The target is a response regulator receiver protein from Pseudomonadota: MNNEAANILLVDDEPNILKSLGRVLKNYSVTTANSGPEGLAHALTTRFDIVVSDYRMPEMDGIMFLEKFMAIQPEAIRIIVTGYADLEAAQNAINTLGVFRFINKPWNNLEIINAVEKGLELKRILQENKALADQIRQQQARLNEQDAILKALEAEEPGITKVNWAPDGSIILDESDIDDDFKF

The starting design is a 68-residue minibinder: MTKEEQLKLAKINLEIMKQMYAKEQKEYEEIRKKSPDSEAARQMFNRLMEAYEYMIEDLMEEIEELEQ

The binder's first helix lies along a largely hydrophobic patch formed by target Y84, L87, I94, F100 and F102. Its second follows a target helix from K118 to I136. All structures and binding changes described here are computed, not measured. Each candidate is made from, and compared with, the current lead, initially the starting design.

The first candidate changes Q to M at position 19 and R to V at position 47. Binder Q19 grazes target I94 and N95, while R47 forms a salt bridge with target E128. Which way, if any, does binding move? Downward, in the prediction, so neither mutation is kept. M19 rests against target N95 and V47 against I125. The lost salt bridge may be responsible, though the two effects cannot be separated.

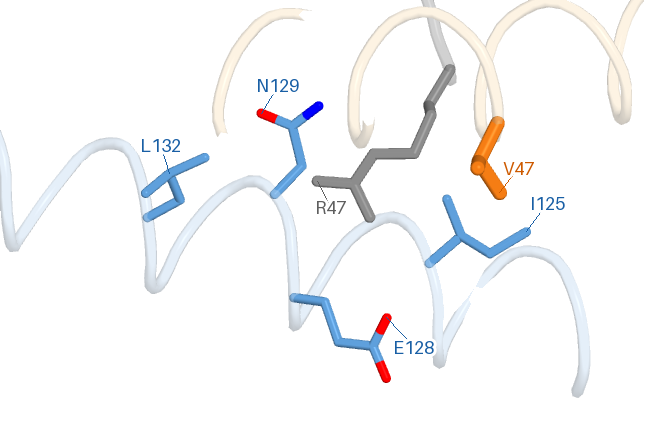
R to V at position 47, with the old side chain gray, the new one orange, and target I125, E128, N129 and L132 blue. Here and below, any dashes link polar atoms that lie close in one sampled model; the description keeps to bonds found in a majority of the models.

Next come N to E at position 13 and M to L at position 17. Binder N13 touches target R101 and hydrogen-bonds to the backbone of F102, while M17 lies against target F100. Would you expect the pair to destabilise the complex? Yes, severely, according to the prediction, and the lead stands. The binder cannot be placed reliably, leaving the cause unclear.

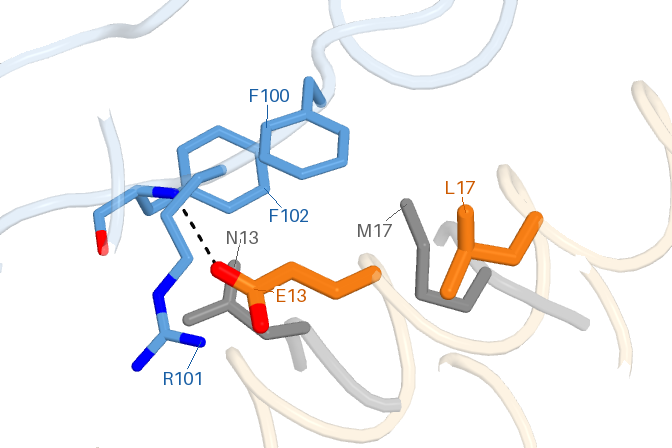
N to E at position 13 and M to L at position 17, beside target F100, R101 and F102.

Consider A to R at position 41, where alanine only brushes target I136. Does it help, hurt or make no difference? It helps predicted binding, and this candidate becomes the current lead. The arginine merely skims target F184, so the contacts do not explain the gain.

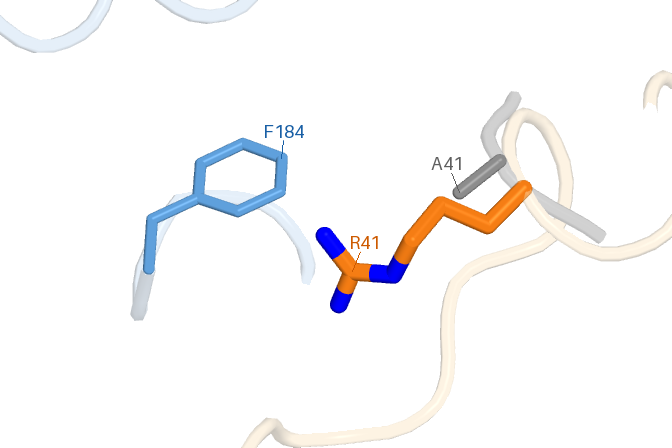
A to R at position 41, with target F184.

Now take M to R at position 20 with M to L at position 55. Binder M20 grazes target G98, V99 and F100, and M55 rests on target F100 and K118. Would skipping this candidate mean missing a better binder? Yes, it is predicted to bind better, and both mutations carry forward. L55 keeps the same partners. R20 meets target F100 and hydrogen-bonds to the backbone of G98, perhaps outweighing the like charge of nearby target R78 and a lost contact between binder L48 and target I125. Neither mutation can be credited alone.

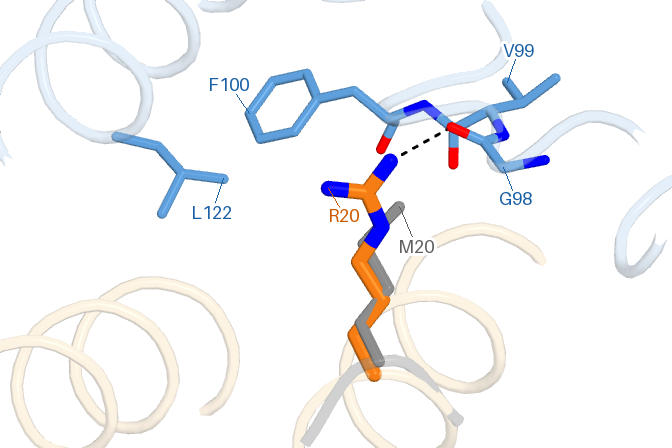
M to R at position 20, with target G98, V99, F100 and L122.

In the current lead, R47 pairs with target E128 and sits near the positive target R124. What happens with R to N at position 47? Predicted binding weakens, so arginine stays. Asparagine hardly reaches target I125, suggesting that length, positive charge or both matter here.

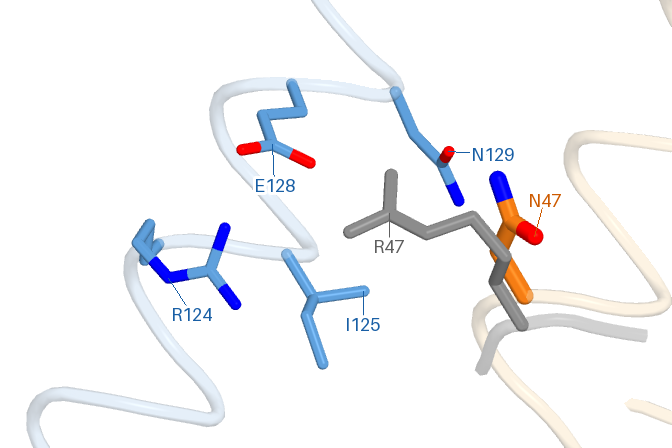
R to N at position 47, near target R124, I125, E128 and N129.

Binder D58 forms a salt bridge with target K118. In what direction, if any, would D to Q at position 58 move binding? Sharply downward, by prediction, and the mutation is discarded. Glutamine finds no lasting partner, probably because a neutral amide cannot replace the attraction between opposite charges.

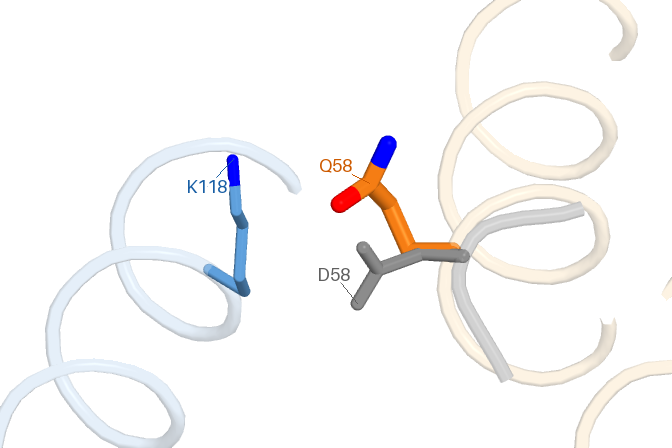
D to Q at position 58, with target K118.

Binder K8 leans on target Y84 and forms a salt bridge with target E88. Would K to F at position 8 destabilise the complex? No, predicted stability stays about the same, and the lead is unchanged. The ring lies against target Y84, L87 and E88, so added packing may offset the lost charge pair.

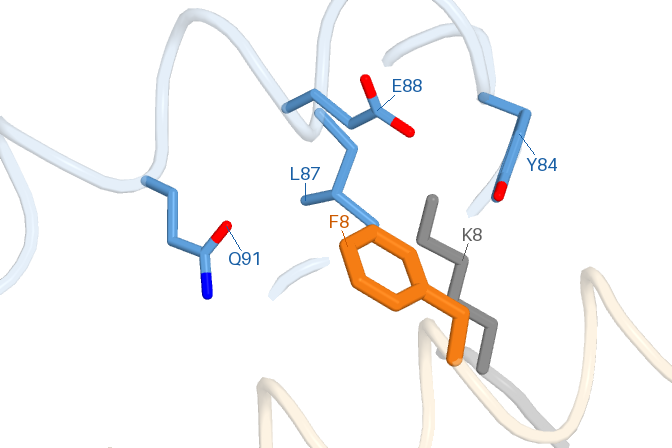
K to F at position 8, among target Y84, L87, E88 and Q91.

Another candidate combines A to I at position 40 with R to N at position 47. Binder A40 just reaches target I136, and R47 pairs with target E128 near R124. Helpful, harmful or neutral? Neutral for predicted binding, so neither is adopted. I40 nestles against target L132 and I136, while N47 brushes target I125 and N129. Since N47 alone does worse, the larger hydrophobic side chain at 40 plausibly compensates.

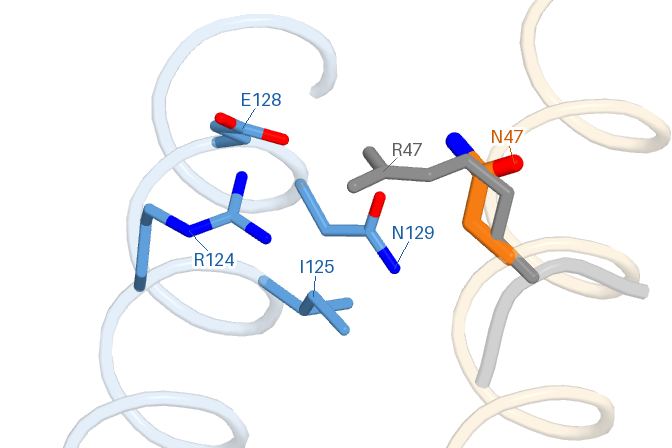
R to N at position 47, with target R124, I125, E128 and N129.

Binder L48 sits against target L126. Would passing over L to F at position 48 cost us a better binder? No, predicted binding falls steeply, and leucine stays. No dependable bound arrangement emerges. The rigid ring may be too bulky for this spot, but there are no contacts to confirm that.

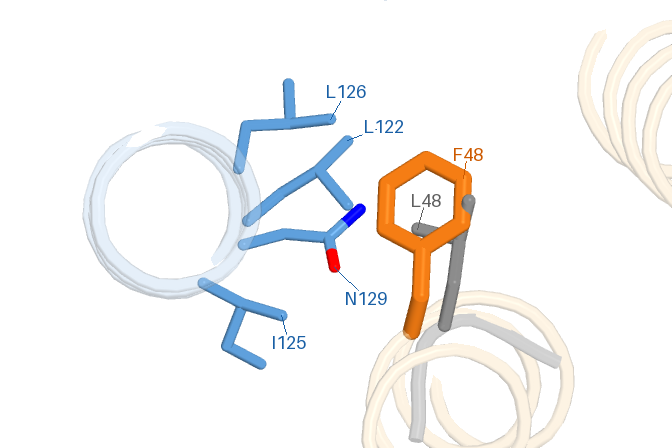
L to F at position 48, beside target L122, I125, L126 and N129.

Next are E to Q at position 5 and L to Y at position 9. Binder E5 touches target Y84, and L9 touches target L87, F102, I103 and N104. What happens to binding? It is predicted to improve, making this the current lead. Q5 still meets target Y84. Y9 keeps leucine's partners, adds target Y84, and hydrogen-bonds to the backbone of T82, G83 and Y84. A ring tipped with a hydroxyl seems suited to this polar-edged hydrophobic patch, though Q5 may also contribute.

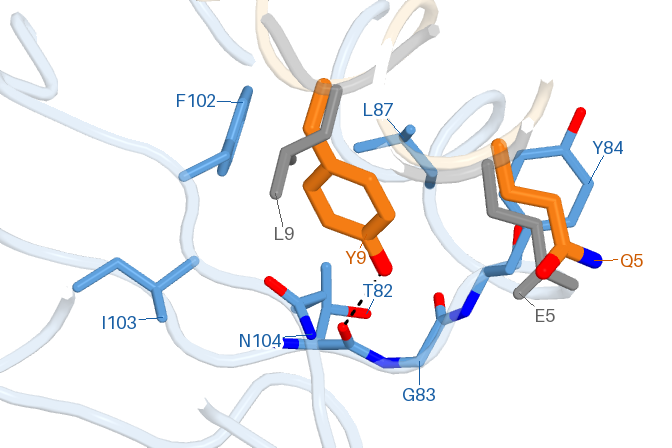
L to Y at position 9 and E to Q at position 5, with target T82, G83, Y84, L87, F102, I103 and N104.

Binder I12 is tucked against target L87, Q91 and F102. Where, if anywhere, does I to T at position 12 take binding? Far downward in the prediction, so isoleucine remains. The binder's placement becomes uncertain. A smaller, polar side chain probably covers this hydrophobic surface poorly.

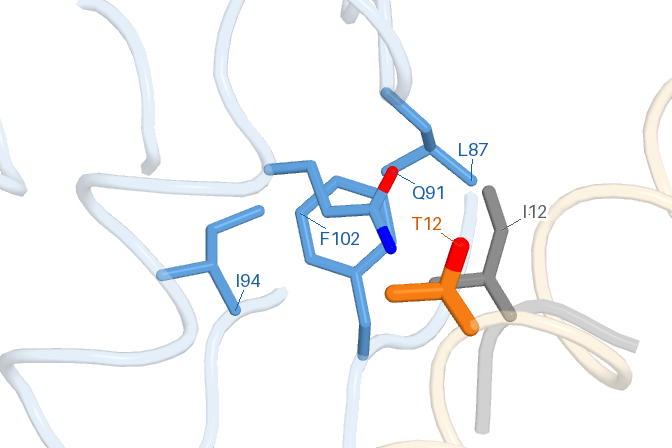
I to T at position 12, among target L87, Q91, I94 and F102.

Binder Y9 bonds to the target backbone from T82 to Y84 and covers the patch around L87 and F102. Would you expect Y to K at position 9 to destabilise the complex? Yes, it is predicted to be less stable, and tyrosine is retained. Lysine touches target N104 and forms a salt bridge with target E111, while binder K8 gains contact with target E88. These apparently cannot replace the ring's packing and hydrogen bonds.

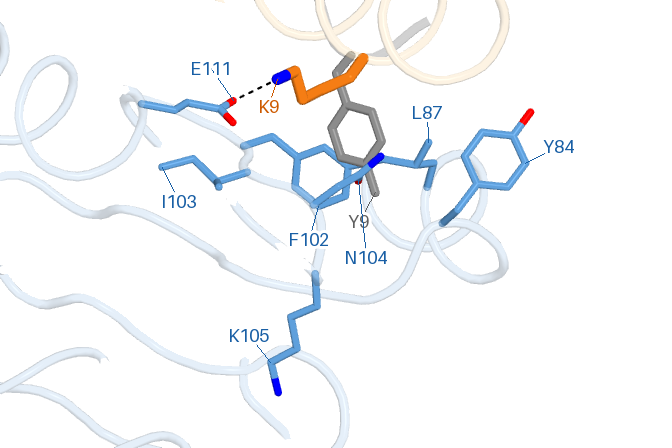
Y to K at position 9, with target residues including Y84, F102, N104 and E111.

Now pair K to H at position 8 with M to A at position 17. In the current lead, K8 rests on target Y84 and L87, and M17 on target F100. Does this help, hurt or do neither? It hurts predicted binding badly, and both are dropped. H8 keeps those partners and adds a hydrogen bond to Y84, whereas A17 loses steady contact. Uncovering target F100 is the likelier cause, although neither mutation is tested alone.

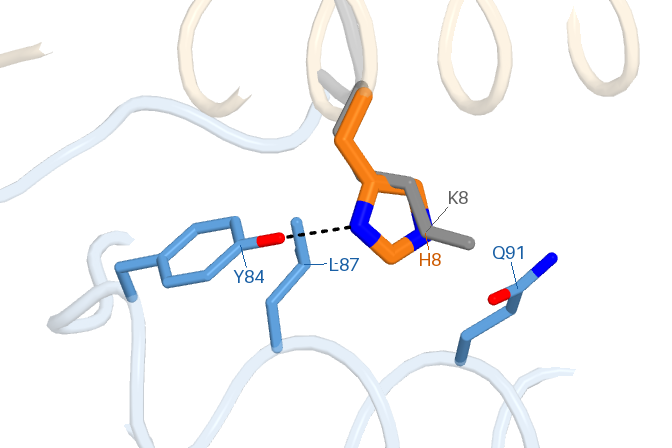
K to H at position 8, near target Y84, L87 and Q91.

Consider I to A at position 16 with I to V at position 31. Binder I16 contacts target I94 and F102, while I31 has no regular target partner. Would leaving this candidate out mean missing a better binder? No, it is expected to bind about the same, and the lead holds. A16 grazes target I94 and V99, and V31 remains unengaged. Hydrogen bonds from binder Y9 to target G83 and binder R20 to target V99 disappear. The contacts do not explain why these losses are tolerated.

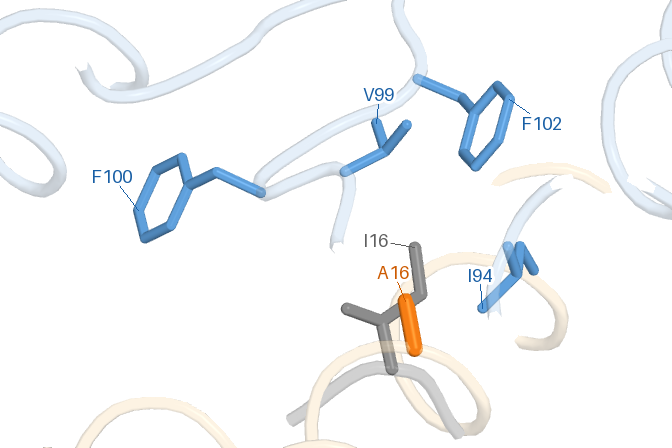
I to A at position 16, with target I94, V99, F100 and F102.

Binder M1 touches target N104, and in the current lead R47 lies against target I125. What happens with M to I at position 1 and R to K at position 47? Predicted binding is roughly unchanged, so neither is kept. Both contacts persist, and K47 forms a salt bridge with target E128. Binder A40 and M44 gain packing, while R20 and M44 each lose a hydrogen bond, so gains and losses may cancel.

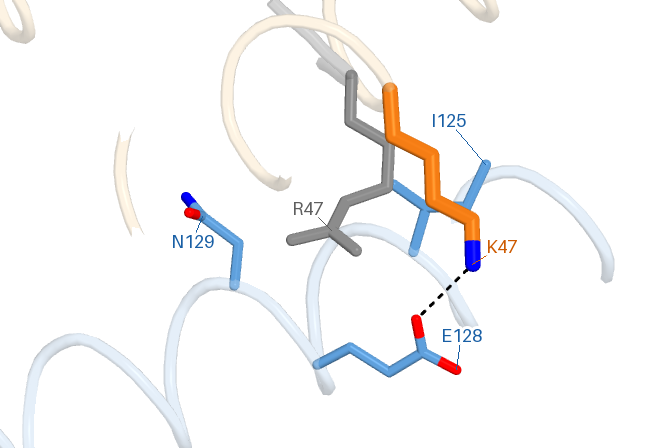
R to K at position 47, beside target I125, E128 and N129.

Binder Y52 rests on target L122. Which way, if any, would Y to W at position 52 shift binding? Downward, as computed, so tyrosine stays. Tryptophan still meets L122, but binder R20 no longer sits near target R78 or bonds to the V99 backbone. The larger ring may disturb the neighbouring fit.

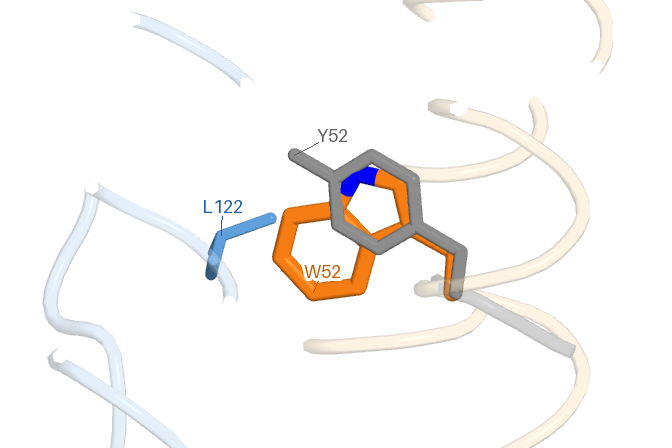
Y to W at position 52, with target L122.

Take A to L at position 51 with L to I at position 55. Binder A51 brushes target L122 and I125, and L55 contacts target F100 and K118. Would these destabilise the complex? No, predicted stability is about the same, and the lead stands. L51 fits against target E121, L122 and I125, and I55 keeps leucine's partners. Target K118 gains contact with binder Y54 but loses its salt bridge to D58, and binder R20 loses its bond to target V99. Extra packing may balance the lost polar contacts.

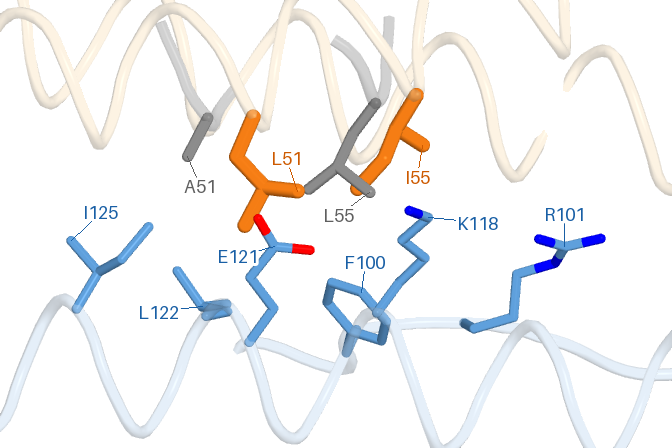
A to L at position 51 and L to I at position 55, with target F100, R101, K118, E121, L122 and I125.

The best design overall carries E to Q at position 5, L to Y at 9, M to R at 20, A to R at 41 and M to L at 55. It is predicted to bind far better than the start, and its sequence is: MTKEQQLKYAKINLEIMKQRYAKEQKEYEEIRKKSPDSEARRQMFNRLMEAYEYLIEDLMEEIEELEQ

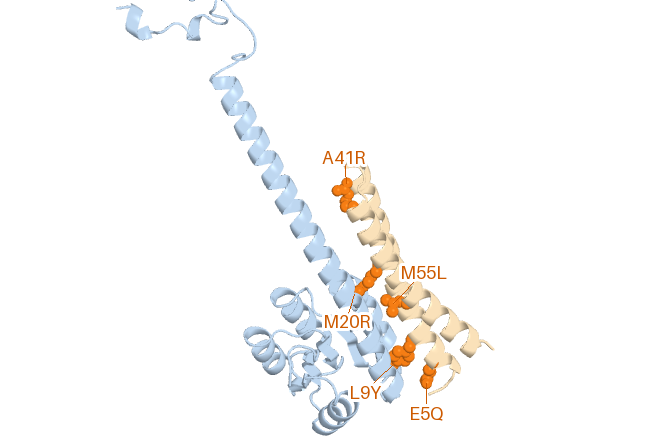
The whole final complex, with the target pale blue, the binder pale orange and the side chains that differ from the start as orange spheres.

On the binder's first helix, the predictions favor hydrophobic cover for target L87, F100 and F102, combined with hydrogen bonds to the target backbone. That means tyrosine at 9 and isoleucine at 12 and, on the less direct evidence of paired mutations, asparagine at 13, methionine at 17 and arginine at 20. Positions 8 and 16 appear more forgiving.

On the second helix, they favor arginine at 41, a long positive side chain at 47, leucine at 48, tyrosine at 52, an aliphatic residue at 55 and aspartate at 58 facing target K118. They argue against larger rings at 48 or 52, lysine at 9, a small polar residue at 12, and removing the charge at 47 or 58 without adding packing nearby.